A short protein that has to grip this target faces a mixed surface. Greasy side chains on strands sit beside loops and strand ends crowded with lysine, arginine and histidine. A binder needs nonpolar groups to cover the first kind of surface and polar or acidic groups to answer the second, and it must place both at once. A charge set against a greasy patch loses its contact with water and may get nothing back, while a greasy group set among charges leaves them unpaired.

The target is the DUF1801 domain-containing protein from a Chloroflexota bacterium. Every structure described here, and every ranking, came from computation; nothing was measured at the bench.

Target sequence: MADSAALEAGVNRLLEEHPPGLQAIERALRATIQAAFPSAIEQVDFGNKLIAFGHSMKIRGLLFAIIAHKEHVNLQLADGADLADPTGLIEGTGKRIRHVKIRSVEAASSPGVVALILAQLAARPAA

The binder is a minibinder of 66 residues, modelled as a set of short helices joined by loops.

Starting binder sequence: QEEPDLLVFLLGGIESGEKGTEEEEKDTFKKLYESFGSPEEAIKIMKEYSNSEKLIKRFEEFLKKQ

Computed backbone of the complex, before any changes:
Amino acid sequence: MADSAALEAGVNRLLEEHPPGLQAIERALRATIQAAFPSAIEQVDFGNKLIAFGHSMKIRGLLFAIIAHKEHVNLQLADGADLADPTGLIEGTGKRIRHVKIRSVEAASSPGVVALILAQLAARPAA
Amino acid sequence: QEEPDLLVFLLGGIESGEKGTEEEEKDTFKKLYESFGSPEEAIKIMKEYSNSEKLIKRFEEFLKKQ
């Protein structure tokens, strides 16, 4: 029994309840994160309706989350308040955690989003 | 400890109003209170991640009722 099968089943159960357009965006964003961060520990949290990615699931090891909203998908960035954002994609008001609103499958793999994912990885390396 | 730490990703939604119903806020506060072992530690984390004095005050008031 592989843990990856349980993870995929959990991702599918979470995403299947979303409108098809949002589900497509979430899957594209997940693939973008996985491509940039192949060593990610990934966890579905049904109670909070998110998918988390990190070096660990502890607060200092968490890097990203995917959270669906009514008409867009948020990429949460653990250090978003401190990342360089030359194209102005980062939104939010938190002291550390900020987000990017993603409204299309194409945007989920855009160069701007990829650059922010890489910047977050660089800002919070593995312990 | 593992699941409680994920809750910090939700604070941004509460502050922005995207997920800030009173019911959702209270549920998040309860999870934070239960997750960090003491009210003092929970308040420290809330202050580390939030710019909102109003949100922090509401959390402190919630803790007094526990």

On the target, the nonpolar part of the site includes L50, A52, L62, F64, A65 and I97, with I59 close by. The basic part includes K58, R60, K95, R96, R98 and K101, along with H69, H72 and H99. The starting binder had no settled predicted placement on this surface, so at first there were no contacts to reason from. It served as the first parent sequence. Each round made one or two edits to the parent sequence, and an edited design became the new parent only if it ranked better.

Round 1 combined I14V, in the binder's first helix, with R58K, in its fourth. The pair ranked about the same as the parent sequence, which stayed in place. Both edits were conservative: I14V trimmed a nonpolar side chain slightly, and R58K kept a positive charge. Neither residue had a reliable modelled contact before or after, so the structure could not say more.

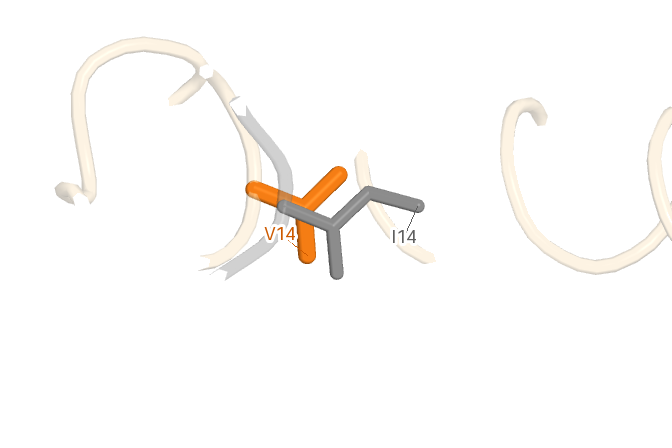
Close-up of I14V, with the old side chain in gray and the new one in orange; target residues would be blue, but none is close enough to be drawn. The close-ups each come from a single predicted structure, whose polar contacts are dashed; the description keeps to bonds found in a majority of the models.

Round 2 changed two neighbors in the binder's third helix, E48I and Y49Q. The double edit ranked worse than the parent sequence, and it was dropped. It replaced an acid with a greasy side chain and an aromatic ring with a polar amide. With no dependable placement on either side of the comparison, the contacts could not explain the drop, and nothing showed which edit was responsible.

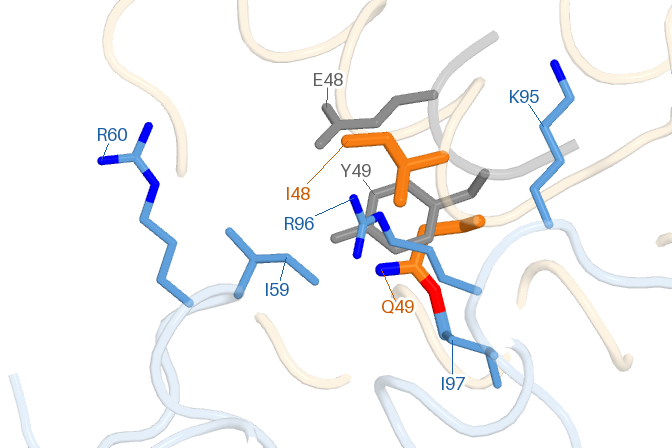
Close-up of E48I and Y49Q, with target residues I59, R60, K95, R96 and I97.

Round 3 tried V8I in the binder's first helix, and it ranked about the same as the parent sequence, which was kept. The edit added a single carbon to a nonpolar side chain. No confident contacts were available for either version, so the result said little about how position 8 might meet the target.

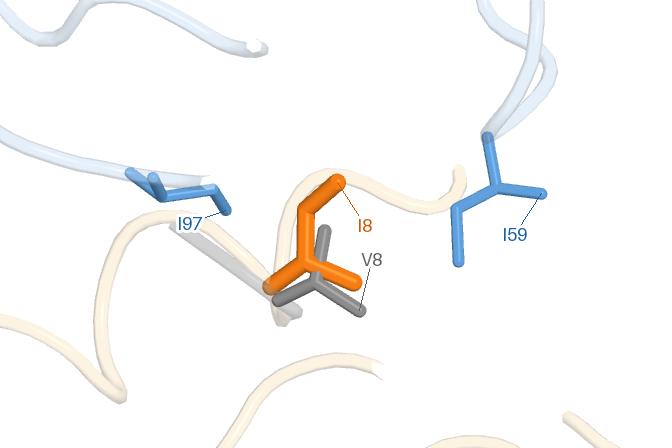
Close-up of V8I, with target residues I59 and I97.

Round 4 tested F9L, one residue further along the same helix. This too ranked level with the parent sequence, and F9 stayed. Leucine is nonpolar like phenylalanine but lacks the aromatic ring. Again the placement was too uncertain to show what either side chain did at the interface.

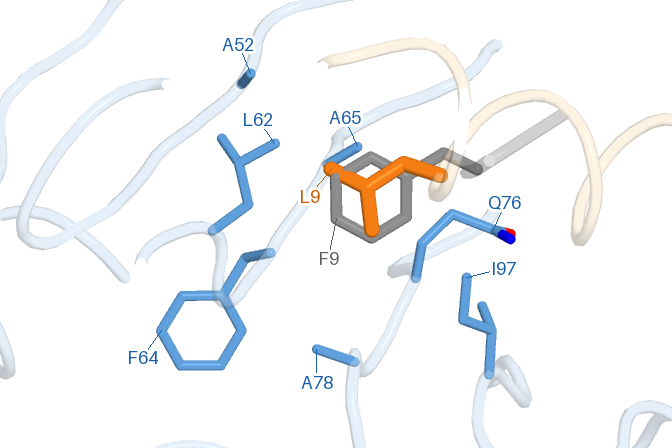
Close-up of F9L, with target residues A52, L62, F64, A65, Q76, A78 and I97.

Round 5 brought together E2N, in the loop at the binder's start, and L6F, in its first helix. The pair ranked better than the parent sequence and replaced it. The new design also had a confident predicted placement, so contacts could now be read. F6 lay against the target's Q43, D45, L50, A52, M57 and L62, while N2 came only marginally near K58. A large aromatic side chain plausibly suits a patch containing L50, A52, M57 and L62, but the two edits were never separated, so the gain belongs to the pair.

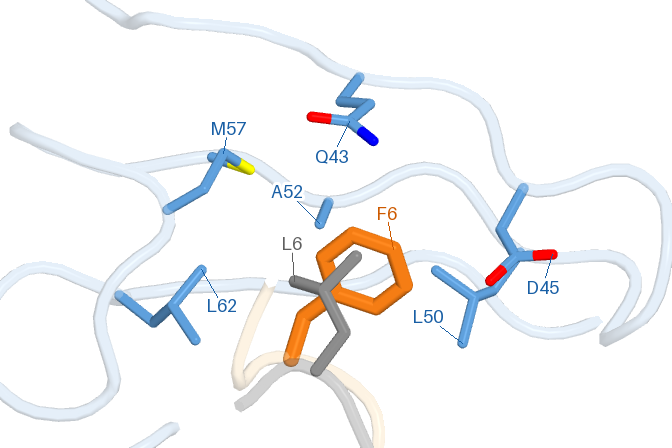
Close-up of L6F, with target residues Q43, D45, L50, A52, M57 and L62.

Round 6 made L10E, in the first helix, and K19Q, in the loop that follows it. Together they ranked worse, and the parent sequence was kept. In that parent, L10 had rested against the target's N48 and L50, and K19 against H69. The edited design lost its confident placement, so neither new side chain had a contact that could be trusted. An acid is a poor partner for nonpolar L50, which may have contributed, though K19Q changed at the same time.

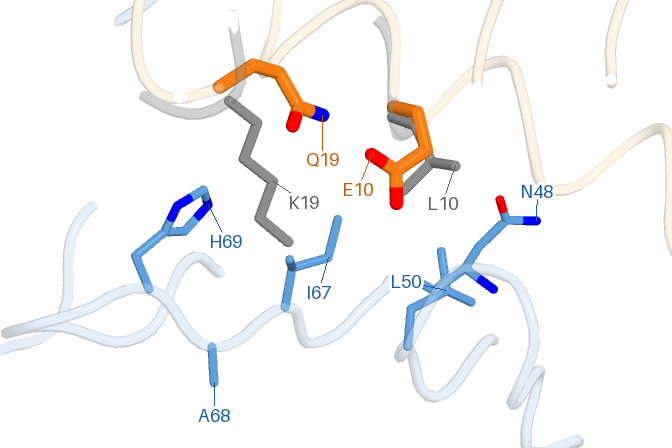
Close-up of L10E and K19Q, with target residues N48, L50, I67, A68 and H69.

Round 7 put the opposite charge at the same position, alone, as L10K. It ranked worse than the parent sequence, so L10 remained. The leucine's contacts with N48 and L50 were no longer confidently predicted, and nothing reliable took their place. Here the effect could be assigned to one position. The likely reason is that a charged side chain, whatever its sign, is a weaker match than leucine for the nonpolar surface of L50.

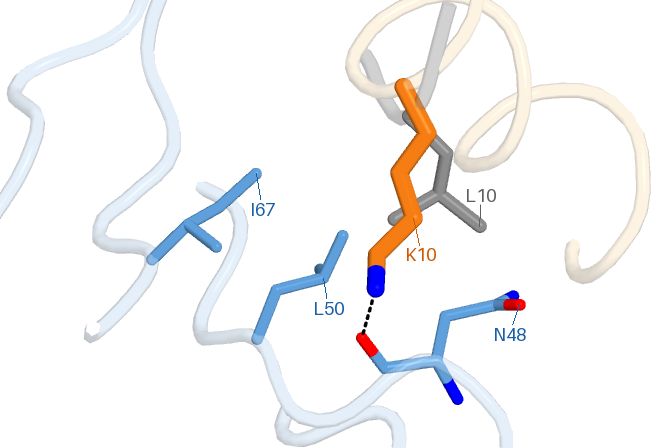
Close-up of L10K, with target residues N48, L50 and I67.

Round 8 tried E48N in the third helix, and it ranked worse; the parent sequence carried on unchanged. Its E48 had formed a salt bridge with the target's R96 and also lay against that side chain. Asparagine is polar but uncharged, so it cannot form that ionic pair, and the new design had no confident contact here. Loss of the negative charge is a reasonable inference for the drop. It would also fit round 2, where E48I removed the same charge, although Y49Q clouded that result.

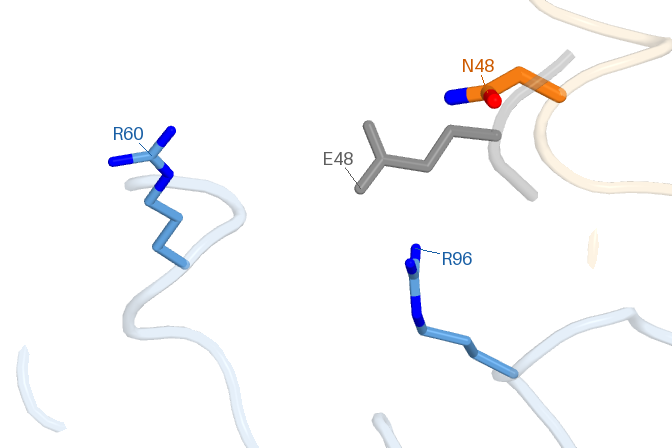
Close-up of E48N, with target residues R60 and R96.

Round 9 made N51Q in the loop after the third helix. The edit ranked worse than the parent sequence, and N51 was retained. The asparagine side chain had hydrogen-bonded to the backbone of the target's T93 and had also touched K95. Glutamine carries the same amide group on a chain one carbon longer, yet neither contact was confidently recovered. Since the chemistry is otherwise so similar, the extra length probably mattered.

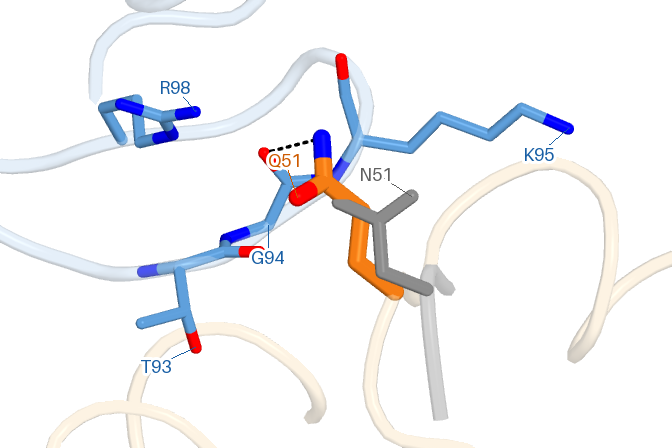
Close-up of N51Q, with target residues T93, G94, K95 and R98.

Round 10 set L7R in the first helix, a change from a nonpolar side chain to a positively charged one. It ranked about the same as the parent sequence, which stayed. Before the edit, L7 made only slight contact with the target's D45 and N48, and R7 did no more. No salt bridge to D45 was predicted, despite the opposite charges. Nearby, the binder's E3 and P4 gained contacts with I59, while D5 lost its contacts with K58 and I59. A side chain that makes so little contact may simply have little influence on the ranking.

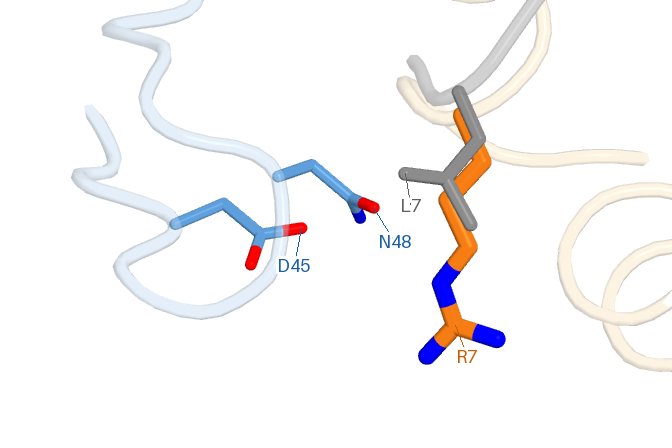
Close-up of L7R, with target residues D45 and N48.

Round 11 joined F9Y to L10K. The combination ranked worse, leaving the parent sequence in place. In the parent, F9 was well buried against the target's L62, F64, A65, Q76, A78 and I97, and its backbone hydrogen-bonded to Q76. L10 again touched N48 and L50. None of this was confidently predicted afterward. Because L10K had already ranked worse by itself, it could account for the result, and the added hydroxyl of tyrosine cannot be judged from this round.

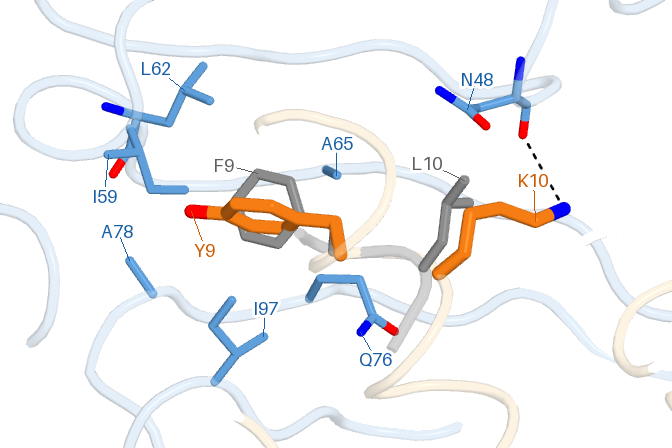
Close-up of F9Y and L10K, with target residues N48, I59, L62, A65, Q76, A78 and I97.

Round 12 reversed a charge in the third helix with K47D, and the result ranked worse than the parent sequence, which was kept. K47 had met the target through its backbone, in a hydrogen bond to K95; its side chain had no listed contact. That bond was no longer confidently predicted after the edit. The contacts do not explain why, since aspartate has a backbone too and its negative charge would not be expected to repel K95.

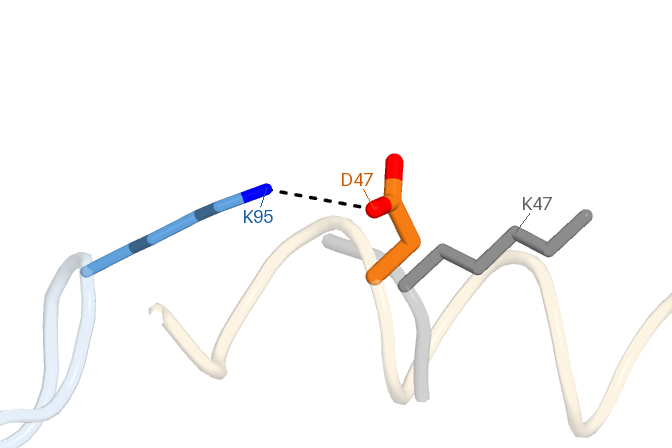
Close-up of K47D, with target residue K95.

Round 13 introduced G12D in the first helix. It ranked better and became the new parent sequence. Glycine, with no side chain to offer, had made no steady contact with the target. D12 hydrogen-bonded to Q76 and H99 and lay against I97, R98 and H99. There were costs elsewhere, as L10 lost its contact with L50 and E18 its hydrogen bond to H69. The gain probably came from placing a polar, acidic group where the target offers polar partners.

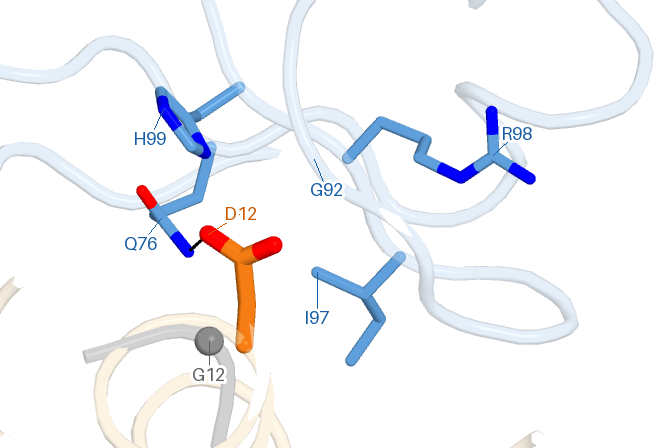
Close-up of G12D, with target residues Q76, G92, I97, R98 and H99.

Round 14 returned to position 8 with V8Y, which ranked far worse than the parent sequence and was discarded. V8 had packed against both I59 and I97 of the target. Y8 kept I59 but lost I97, and the binder's K31 lost its contact with N48. Tyrosine is much bulkier than valine and carries a polar hydroxyl, so it was probably a poor fit between these two isoleucines.

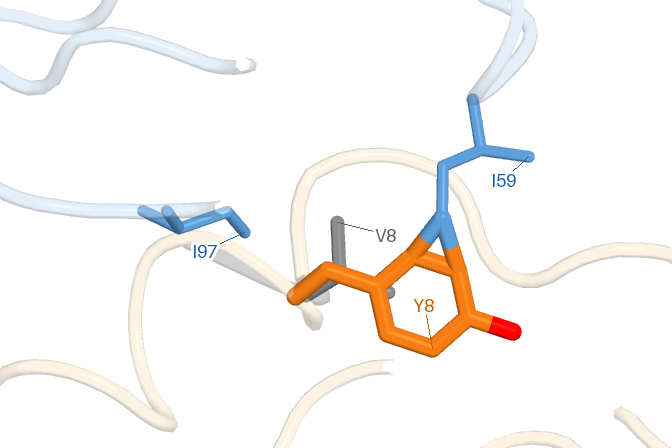
Close-up of V8Y, with target residues I59 and I97.

Round 15 tried V8I, the edit first seen in round 3, now on a parent sequence with a confident placement. This time it ranked better, and I8 was carried forward. I8 touched the same two target residues as V8, I59 and I97. Elsewhere L10 regained L50, E15 reached G94, and F36 met I59. One more carbon of nonpolar surface, without tyrosine's bulk, may be what this spot accepts.

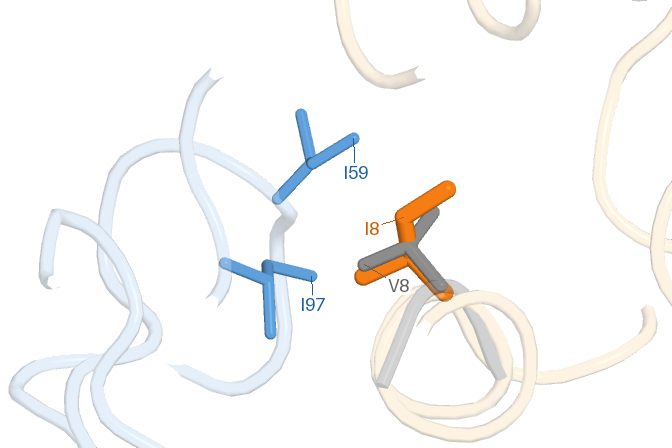
Close-up of V8I, with target residues I59 and I97.

Round 16 lengthened an acid in the first helix with D5E. The edit ranked better than the parent sequence and took its place. D5 had touched the target's K58 and I59, and its side chain had hydrogen-bonded to the backbone of I59. E5 kept all of that and added a salt bridge with K58, although L10 again lost L50. With the charge unchanged, the longer side chain is the likely reason the ionic pair could form.

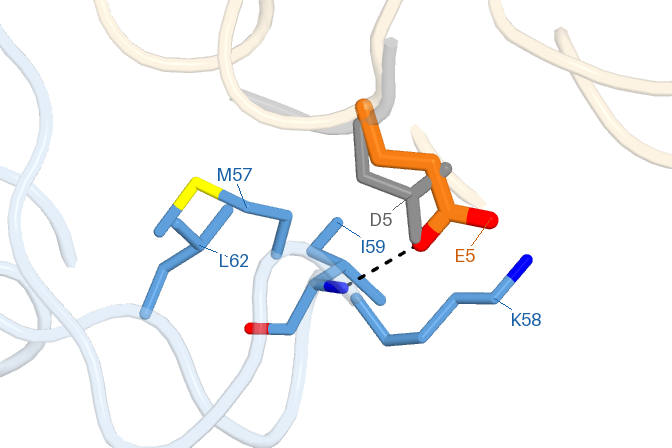
Close-up of D5E, with target residues M57, K58, I59 and L62.

That last design was the overall best, and it ranked far better than the starting binder. It carries E2N, D5E, L6F, V8I and G12D.

Final binder sequence: QNEPEFLIFLLDGIESGEKGTEEEEKDTFKKLYESFGSPEEAIKIMKEYSNSEKLIKRFEEFLKKQ

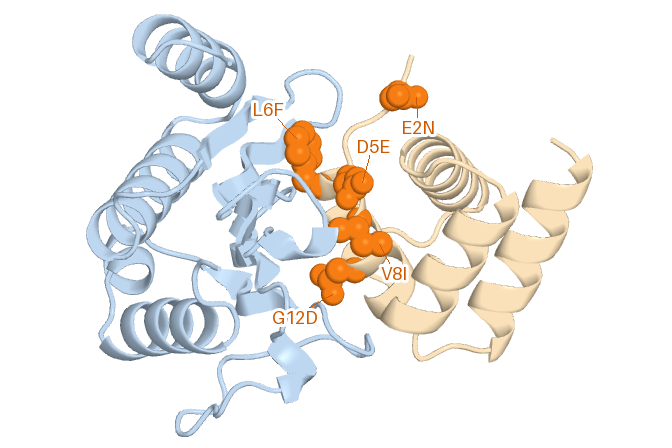
The whole final complex, with the target in pale blue, the binder in pale orange, and the side chains that differ from the start shown as orange spheres.

Taken together, the predictions favor a binder whose first helix supplies most of the nonpolar contact. F6 covers the patch around L50, A52, M57 and L62, and F9 covers L62, F64, A65, A78 and I97. Both positions look suited to large nonpolar side chains, with some doubt: L6F was tested only alongside E2N, F9L made no difference before the placement had settled, and F9Y was tried only with L10K. Position 8 favors a compact, branched nonpolar side chain between I59 and I97, and tyrosine there is best avoided. Position 10 should stay uncharged. Lysine alone ranked worse, and glutamate did so in a pair, even though leucine's contact with L50 came and went. Position 7 appears tolerant.

Around that core, the target's basic residues call for acids of the right length. Glutamate at position 5 pairs with K58, aspartate at position 12 reaches Q76 and H99, and E48 forms salt bridges with R60 and R96. Removing the charge at position 48 is predicted to hurt. E18, never edited, is modelled in contact with H69, H72, N74 and K101. Asparagine at position 51 holds the backbone of T93 and G94, and the longer glutamine was not an adequate substitute. K47 is best left alone, though the reason is unclear, and so is Y49, which packs on I59, R96 and I97 but was edited only together with E48. One weakness remains: the binder's E3 sits near the target's D45, placing like charges close together, and no round tested a replacement.